# Reshaping a minibinder against an RCK domain

The target is an RCK N-terminal domain-containing protein from Actinomycetes: MSGLTVVVGYGNAALDVLRHLPLCDDVVVLDQDPIALTGAIANGARVVRGDGRDLCELRHAGVQFAGKVVVAVPDDQDGMQITLAARSLNRSAVVVAAVREPANQDLFARLGADEVFVHRCAKEQLP

The starting design is an 84-residue minibinder: SELRRLIERMKRRIKRLLRKMAEENPDADRMVRRVRRQVDESDGEDLEEDARLLKVQLQVVRYQLRVMRRRAAEEEEEEEEEEQ

Modelled complex:
């Protein structure tokens, strides 16, 4: 299995997922936000700027060769689309999704996620 | 039921868009095959979950087709400008 990990969406959820994974030798971050990419570079990752829903951008980030793909965007509708796209490019990778709404867990799994982490900011969403 | 009719309508639309995707971008053939298989294997045990899954699949296929067309148009404009 490849040692490449591709992270789509670089923020607190991605960092939380990465802390729970075995040490990753080779990390590529795919994100649209240049501030997120700057942070990823500072933490030692290679970066690709792009939209993870786009197959060409996922290929550019190396998803087809990855051993792991972390889908950690803040919007679950986007995350589900990215999960399907990533699984379409790589049948064997371990796809880990950070899911914001617990009700979406089964959909992420059906779309191709092997592991699902519910990343809730309960304090920020209090009524 | 209205939900069964919606599901069948979405399946037909997805299949139509998949044919266009396969014609316009051979590099997307793995996604086309995967989505087609998932649409064909829908078992109907939970119609609401099936509809939600199909909506995501439809969004993915529409997005990929839109992006591919935008790239093709941008490449044509760049080639025309360089020829001037």
């Amino acid at each position: 299995m490849s040692g490449l990990t591709v992270v789509v969406g670089y923020g607190n959820a991605a960092l939380d997922v990465l802390r729970h994974l075995p040490l990753c030798d080779d990390v590529v971050v795919l994100d649209q936000d240049p501030i997120a990419l700057t942070g990823a570079i500072a933490n030692g990752a290679r970066v690709v700027r792009g939209d993870g829903r786009d197959l060409c951008e996922l290929r550019h980030a190396g998803v087809q060769f990855a051993g792991k793909v972390v889908v950690a965007v803040p919007d679950d509708q986007d995350g589900m689309q990215i999960t399907l796209a990533a699984r379409s490019l790589n049948r064997s990778a371990v796809v880990v999704a950070a899911v914001r709404e617990p009700a979406n867990q089964d959909l992420f799994a059906r779309l191709g996620a092997d592991e699902v982490f519910v990343h809730r900011c309960a304090k920020e969403q209090l009524p | 039921s209205e939900l069964r009719r919606l599901i069948e309508r979405m399946k037909r639309r997805i299949k139509r868009l998949l044919r266009k995707m396969a014609e316009e971008n051979p590099d997307a053939d793995r996604m086309v095959r995967r989505v087609r298989r998932q649409v064909d294997e829908s078992d109907g045990e939970d119609l609401e979950e099936d509809a939600r899954l199909l909506k995501v699949q439809l969004q993915v296929v529409r997005y990929q087709l839109r992006v591919m067309r935008r790239r093709a148009a941008e490449e044509e404009e760049e080639e025309e400008e360089e020829e001037q």

The site is mostly helical. The target's Leu55, Met80, Leu84, Ala85, Leu107 and Leu111 offer a nonpolar surface, with Arg53 and Asp54 on one side, Asp106 and Arg110 on another, and Arg87 and Arg91 along the edge. The binder meets it with its second and third helices. All structures and outcomes here are computed, and none has been checked by experiment.

Each mutant is built from the best design so far, called the working design, and compared with it. Substitutions are always in the binder.

1. Asp27Tyr + Arg71Asn makes the modelled interaction weaker, and the starting design stays. Position 27 trades a backbone hydrogen bond to the target's Arg59 for packing against it. On the third helix, Arg71 forms salt bridges with the target's Asp54 and Glu57 and rests on Cys56, while the shorter, neutral asparagine holds no steady contact. Losing that charge pairing is a plausible cost, though either substitution could contribute.

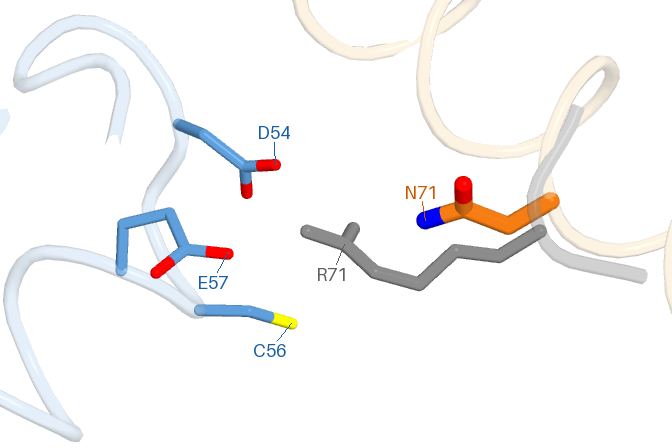
Arg71Asn beside the target's Asp54, Cys56 and Glu57, with the old side chain in gray, the new one in orange and target residues in blue. These views use one predicted model apiece and draw its polar contacts as dashes; the text goes by what most predictions agree on, which may be fewer bonds.

2. Arg34His + Val56Tyr is predicted to destabilize the complex greatly and is dropped. His34 keeps the target's Ser88 but loses Arg87. Val56 sits against the target's Met80 and Leu111, whereas tyrosine lies against Gln77, Met80 and Leu107. The binder's Val35 also leaves the target's Leu84, and Gln38 loses its hydrogen bond to the target backbone, suggesting that the bulky ring may shift the helices.

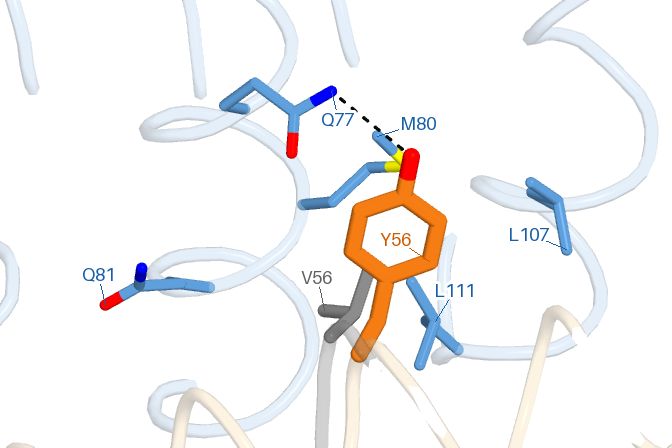
Val56Tyr with the target's Gln77, Met80, Gln81, Leu107 and Leu111.

3. With Ala28Pro + Arg34Met, the modelled interaction is about the same, so neither is kept. Methionine removes a positive charge near the target's Arg87 and adds packing on Leu84, which looks favorable. However, proline, a poor fit for most helical positions, loses alanine's faint contacts, and the binder's Gln38 again loses its hydrogen bond. Gains and losses may cancel.

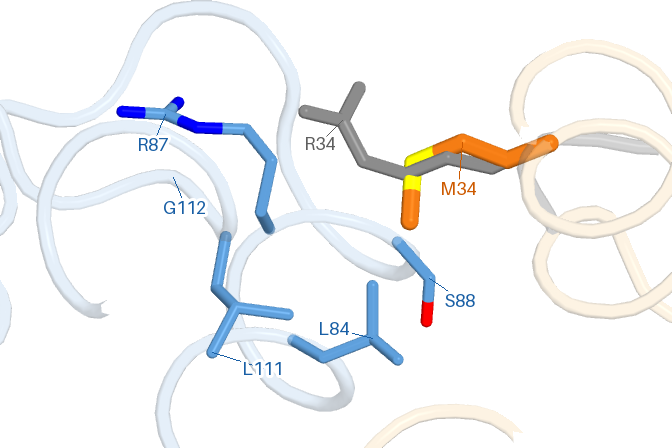
Arg34Met with the target's Leu84, Arg87, Ser88 and Leu111.

4. Tyr63Phe is predicted to stabilize the complex and becomes the working design. Both rings lie against the target's Arg53 and Asp54, and removing the hydroxyl gives up a hydrogen bond to Asp51. The contacts alone do not explain the gain. Perhaps that bond does not repay the cost of taking the hydroxyl out of water.

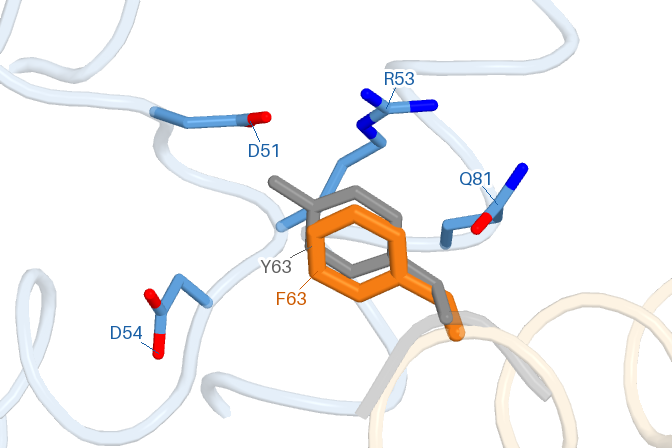
Tyr63Phe with the target's Asp51, Arg53, Asp54 and Gln81.

5. Glu49Trp + Gln64Leu leaves the modelled interaction much weaker and is discarded. Tryptophan packs on the target's Leu107, but the salt bridges from the binder's Glu49 and Asp50 to the target's Arg110 disappear. Leu64 still touches the target's Leu55, yet cannot replace glutamine's hydrogen bonds to the backbone of Arg53 and Leu55. Covering backbone groups without supplying a partner is often costly, and may be so here.

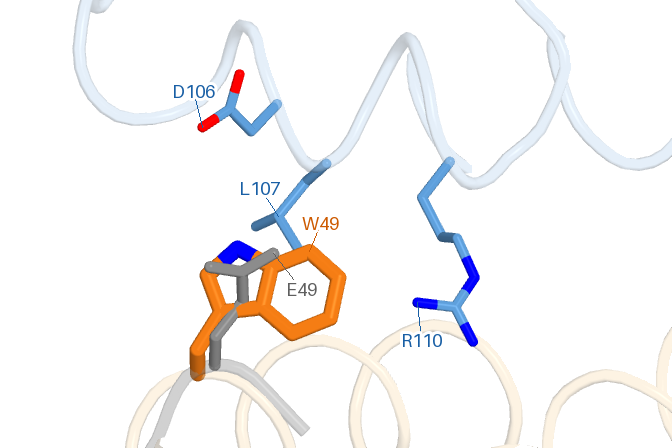
Glu49Trp with the target's Asp106, Leu107 and Arg110.

6. Glu49Lys + Phe63Trp is predicted to destabilize the complex, so the working design stands. Reversing the charge at 49 swaps a salt bridge with the target's Arg110 for one with Asp106. Tryptophan extends the ring's contacts to the target's Asp51, while the neighboring binder residue Gln64 loses its hydrogen bond to Leu55. The larger ring may crowd this corner, but the two effects cannot be separated.

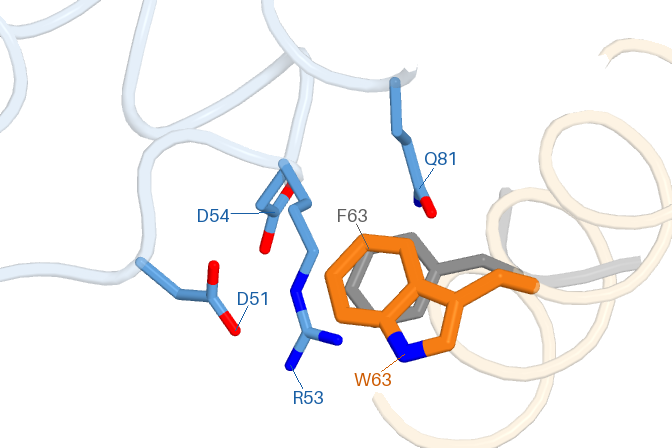
Phe63Trp with the target's Asp51, Arg53, Asp54 and Gln81.

7. With Arg30Ala + Val67Lys, the modelled interaction gets stronger, and both are carried forward. Alanine gives up a hydrogen bond to the backbone of the target's Leu89 and only brushes Ser88, but it removes a positive charge from an arginine-rich edge. Lys67 packs against the target's Asp54, which valine hardly reaches. A better charge match at either position could account for the gain, although no salt bridge appears for the lysine.

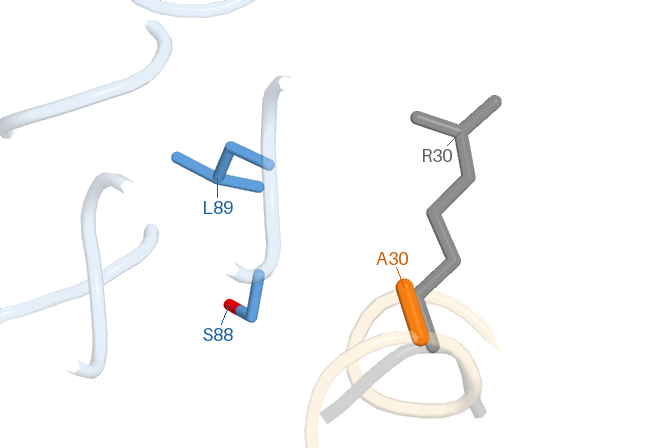
Arg30Ala with the target's Ser88 and Leu89.

8. Arg34Leu + Glu49Phe is predicted to stabilize the complex and joins the working design. Leucine keeps the packing on the target's Leu84, Arg87 and Ser88 without placing a like charge beside Arg87. Phenylalanine removes an acid near the target's Asp106 and spreads across Asp106, Leu107 and Arg110. The binder's Gln38 also gains a hydrogen bond to the backbone of the target's Leu111. Together, these changes apparently outweigh the loss of the salt bridges to Arg110.

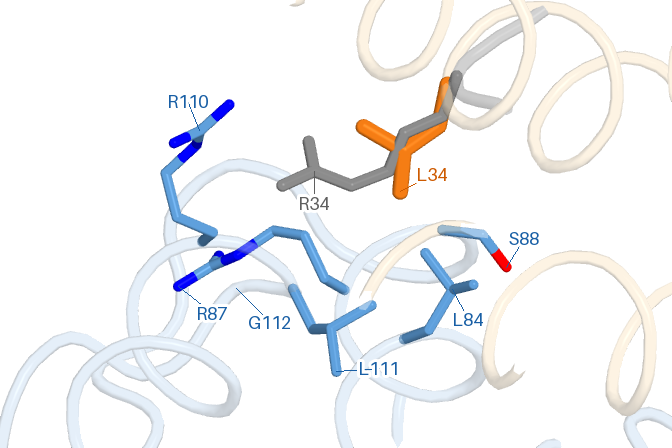
Arg34Leu with the target's Leu84, Arg87, Ser88 and Leu111.

9. Gln59Ala makes little predicted difference and is not adopted. Glutamine on the third helix hydrogen-bonds to the target's Gln81, which alanine only grazes. The bond seems dispensable, perhaps because water can satisfy these amides about as well.

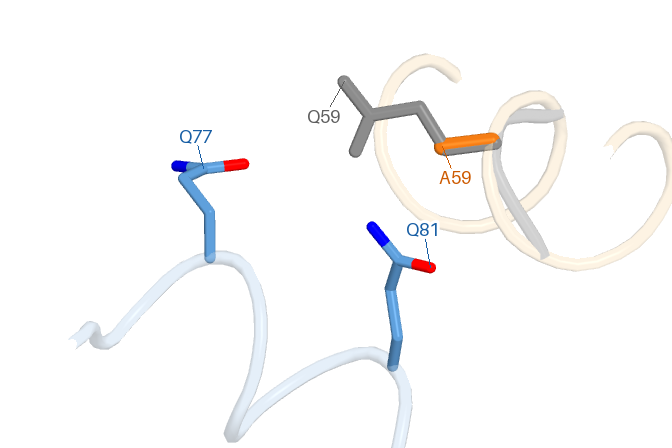
Gln59Ala with the target's Gln77 and Gln81.

10. Val60Ser leaves the modelled interaction essentially unchanged, so valine stays. The smaller, polar serine keeps the target's Gln81 but loses Leu84. Meanwhile, the binder's Met31 shifts from the target's Ala85 onto Leu84, which may make up for the missing contact.

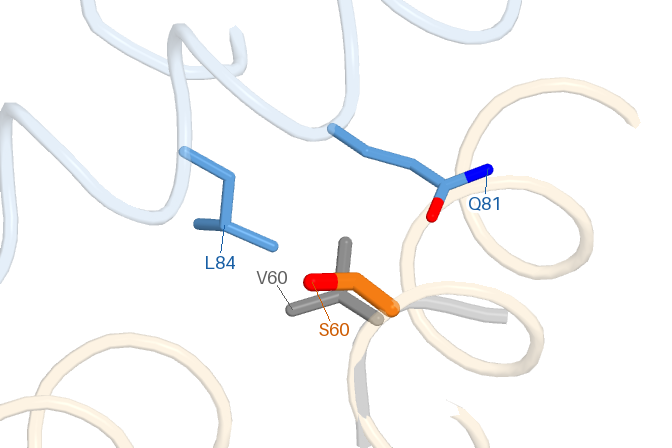
Val60Ser with the target's Gln81 and Leu84.

11. Asp27Glu + Phe49Met is predicted to be neutral and is set aside. Glu27 preserves the backbone hydrogen bond to the target's Arg59. Methionine keeps Leu107 while giving up the ring's contacts with the target's Asp106 and Arg110. An aromatic ring therefore seems optional at 49, at least in this pairing.

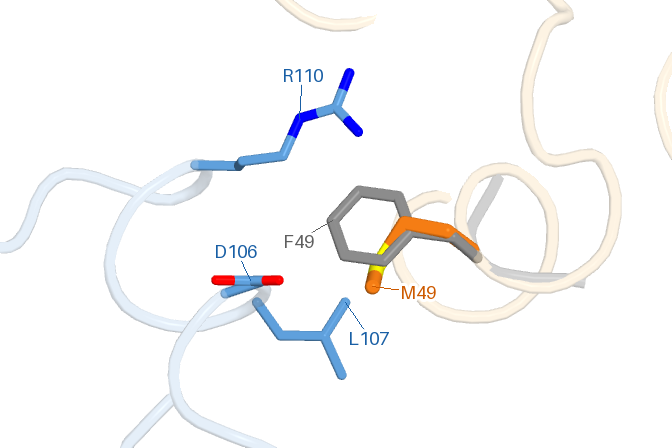
Phe49Met with the target's Asp106, Leu107 and Arg110.

12. For Gln38Leu + Val60Ser, the modelled interaction holds level, and neither is retained. Leucine loses glutamine's hydrogen bonds to the backbone of the target's Arg110 and Leu111, and makes only glancing contacts. Ser60 behaves as before. Since serine alone changes little, the Gln38 bonds appear less important than their neat chemistry suggests.

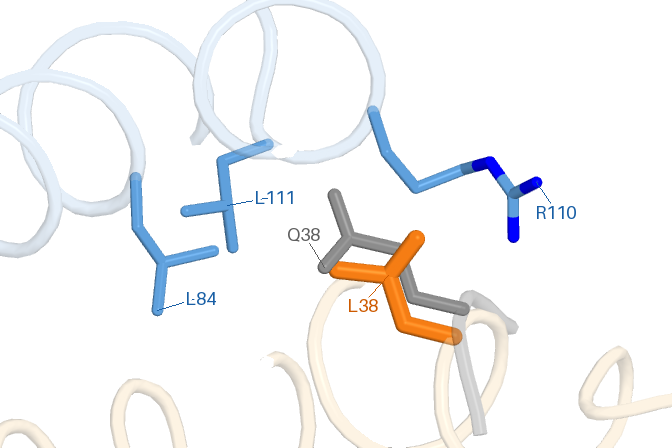
Gln38Leu with the target's Leu84, Arg110 and Leu111.

13. Ser42Ile has no appreciable predicted effect, and serine remains. This position is in the loop between the binder's two contacting helices, where either side chain only skims the target's Arg110. The binder's Glu41 gains a backbone hydrogen bond to that arginine, with no evident benefit. The added nonpolar bulk finds little to cover.

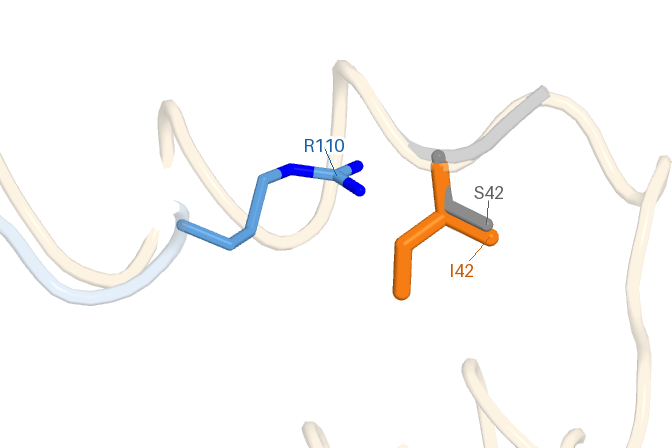
Ser42Ile with the target's Arg110.

14. Met31Phe + Gln59Ala is predicted neither to stabilize nor to destabilize the complex, and is not kept. Phenylalanine holds methionine's contacts with the target's Leu55 and Ser88 but misses Ala85. Ala59 again loses the hydrogen bond to the target's Gln81, and the binder's Val56 also slips off that residue. Position 31 seems to accept a ring without profiting from it.

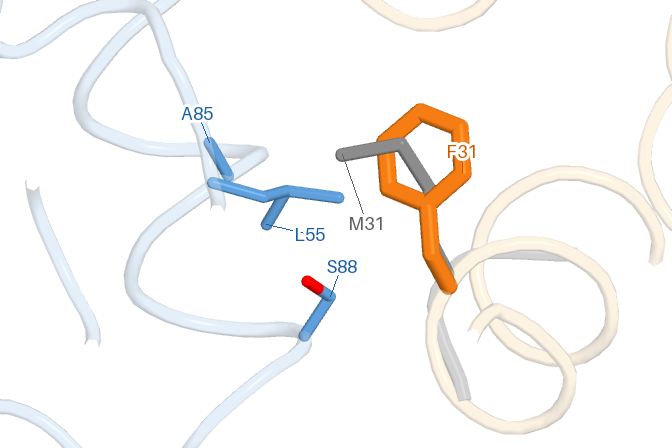
Met31Phe with the target's Leu55, Ala85 and Ser88.

15. After Arg33Asp, the modelled interaction is much as before, so arginine stays. The substitution removes a like charge near the target's Arg91, but the short aspartate scarcely reaches it and forms no salt bridge. Water may already screen the repulsion at this edge.

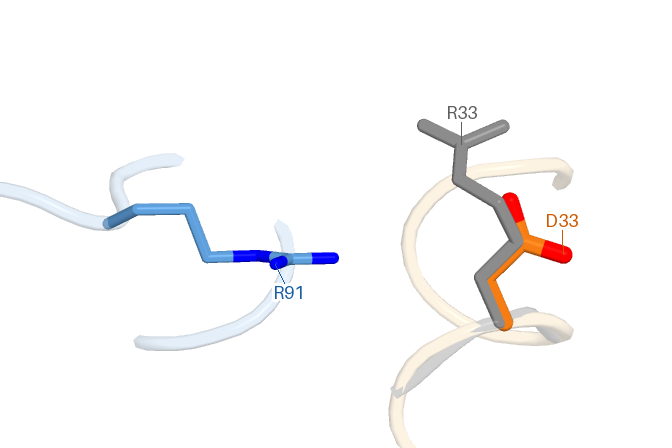
Arg33Asp with the target's Arg91.

16. Val60Ser + Glu76Gly produces no real change in predicted stability and is passed over. Serine once more loses the target's Leu84 while the binder's Met31 picks it up. Position 76, far along the third helix, has no lasting target contact with either residue, which probably explains why glycine is tolerated.

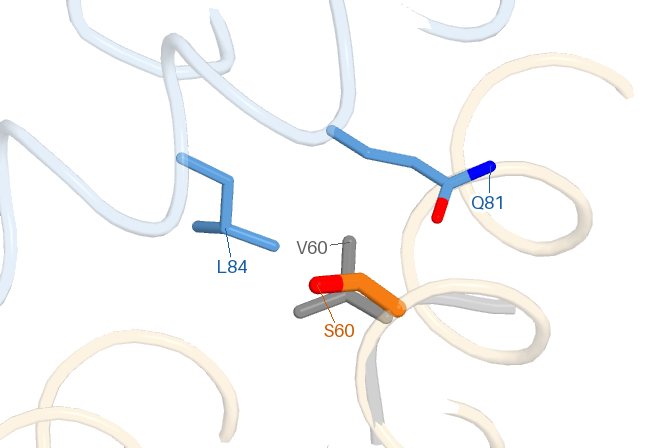
Val60Ser with the target's Gln81 and Leu84.

17. Leu6Glu + Met31Phe leaves the modelled interaction about level, and the working design is unchanged. Position 6, on the first helix, makes no steady contact with the target either way. Phe31 again covers the target's Leu55 and Ser88, while the binder's Val56 and Gln59 lose their contacts with Gln81. This is another sign that those contacts contribute little.

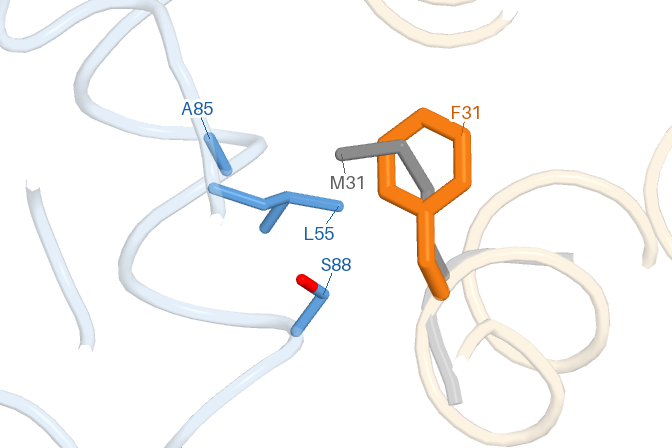
Met31Phe with the target's Leu55, Ala85 and Ser88.

18. Ala30Ile + Gln64Glu is predicted to destabilize the complex and is rejected. Isoleucine adds packing on the target's Ser88. Glu64 keeps a hydrogen bond to the backbone of the target's Leu55, but loses the one to Arg53 and brings a negative charge close to Asp54. The binder's Gln38 and Val56 also lose contacts. Glutamate is the likelier cause, since a carboxylate cannot donate hydrogen bonds as an amide does, though isoleucine is not tested alone.

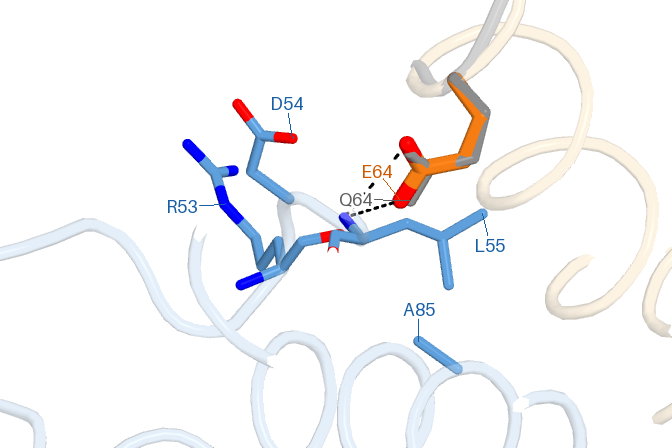
Gln64Glu with the target's Arg53, Asp54, Leu55 and Ala85.

The best design overall is mutant 8, carrying Arg30Ala + Arg34Leu + Glu49Phe + Tyr63Phe + Val67Lys. Its modelled interaction is much stronger than that of the starting design, and its interface is predicted with confidence.

Its sequence is: SELRRLIERMKRRIKRLLRKMAEENPDADAMVRLVRRQVDESDGEDLEFDARLLKVQLQVVRFQLRKMRRRAAEEEEEEEEEEQ

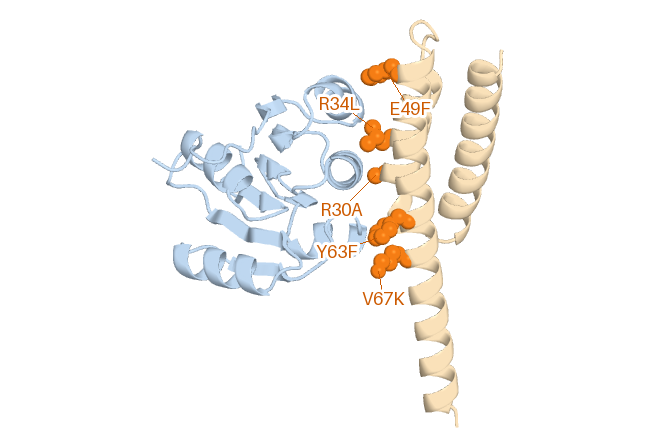
The final complex, with the target in pale blue, the binder in pale orange and side chains that differ from the start as orange spheres.

For this target, the predictions favor a nonpolar center on the binder. Met31, Leu34, Val35, Leu53 and Val56 cover the target's Leu55, Met80, Leu84, Ala85, Leu107 and Leu111. Beside the target's Arg87 and Leu107, they favor uncharged, nonpolar side chains at binder positions 34 and 49: leucine with phenylalanine improves the model, and methionine appears able to stand in at 49. Val35, Leu53 and Arg52, which hydrogen-bonds to the target's Asn104, are never varied, so their importance rests on contacts alone.

Around the target's Arg53 and Asp54, the predictions favor phenylalanine at binder position 63, the one improvement traced to a single substitution. They also favor an amide at 64 to pair with the target backbone and positive side chains at 67 and 71, with the lysine arriving alongside a small alanine at 30. Positions 31, 33, 38, 42, 59 and 60 tolerate the replacements tried.

The changes to avoid, each seen only as part of a pair, are tyrosine at 56, tryptophan at 49 or 63, lysine at 49, leucine or glutamate at 64, and the loss of Arg71. Across these models, a side chain's size and charge seem to be a better guide than whether it adds another contact.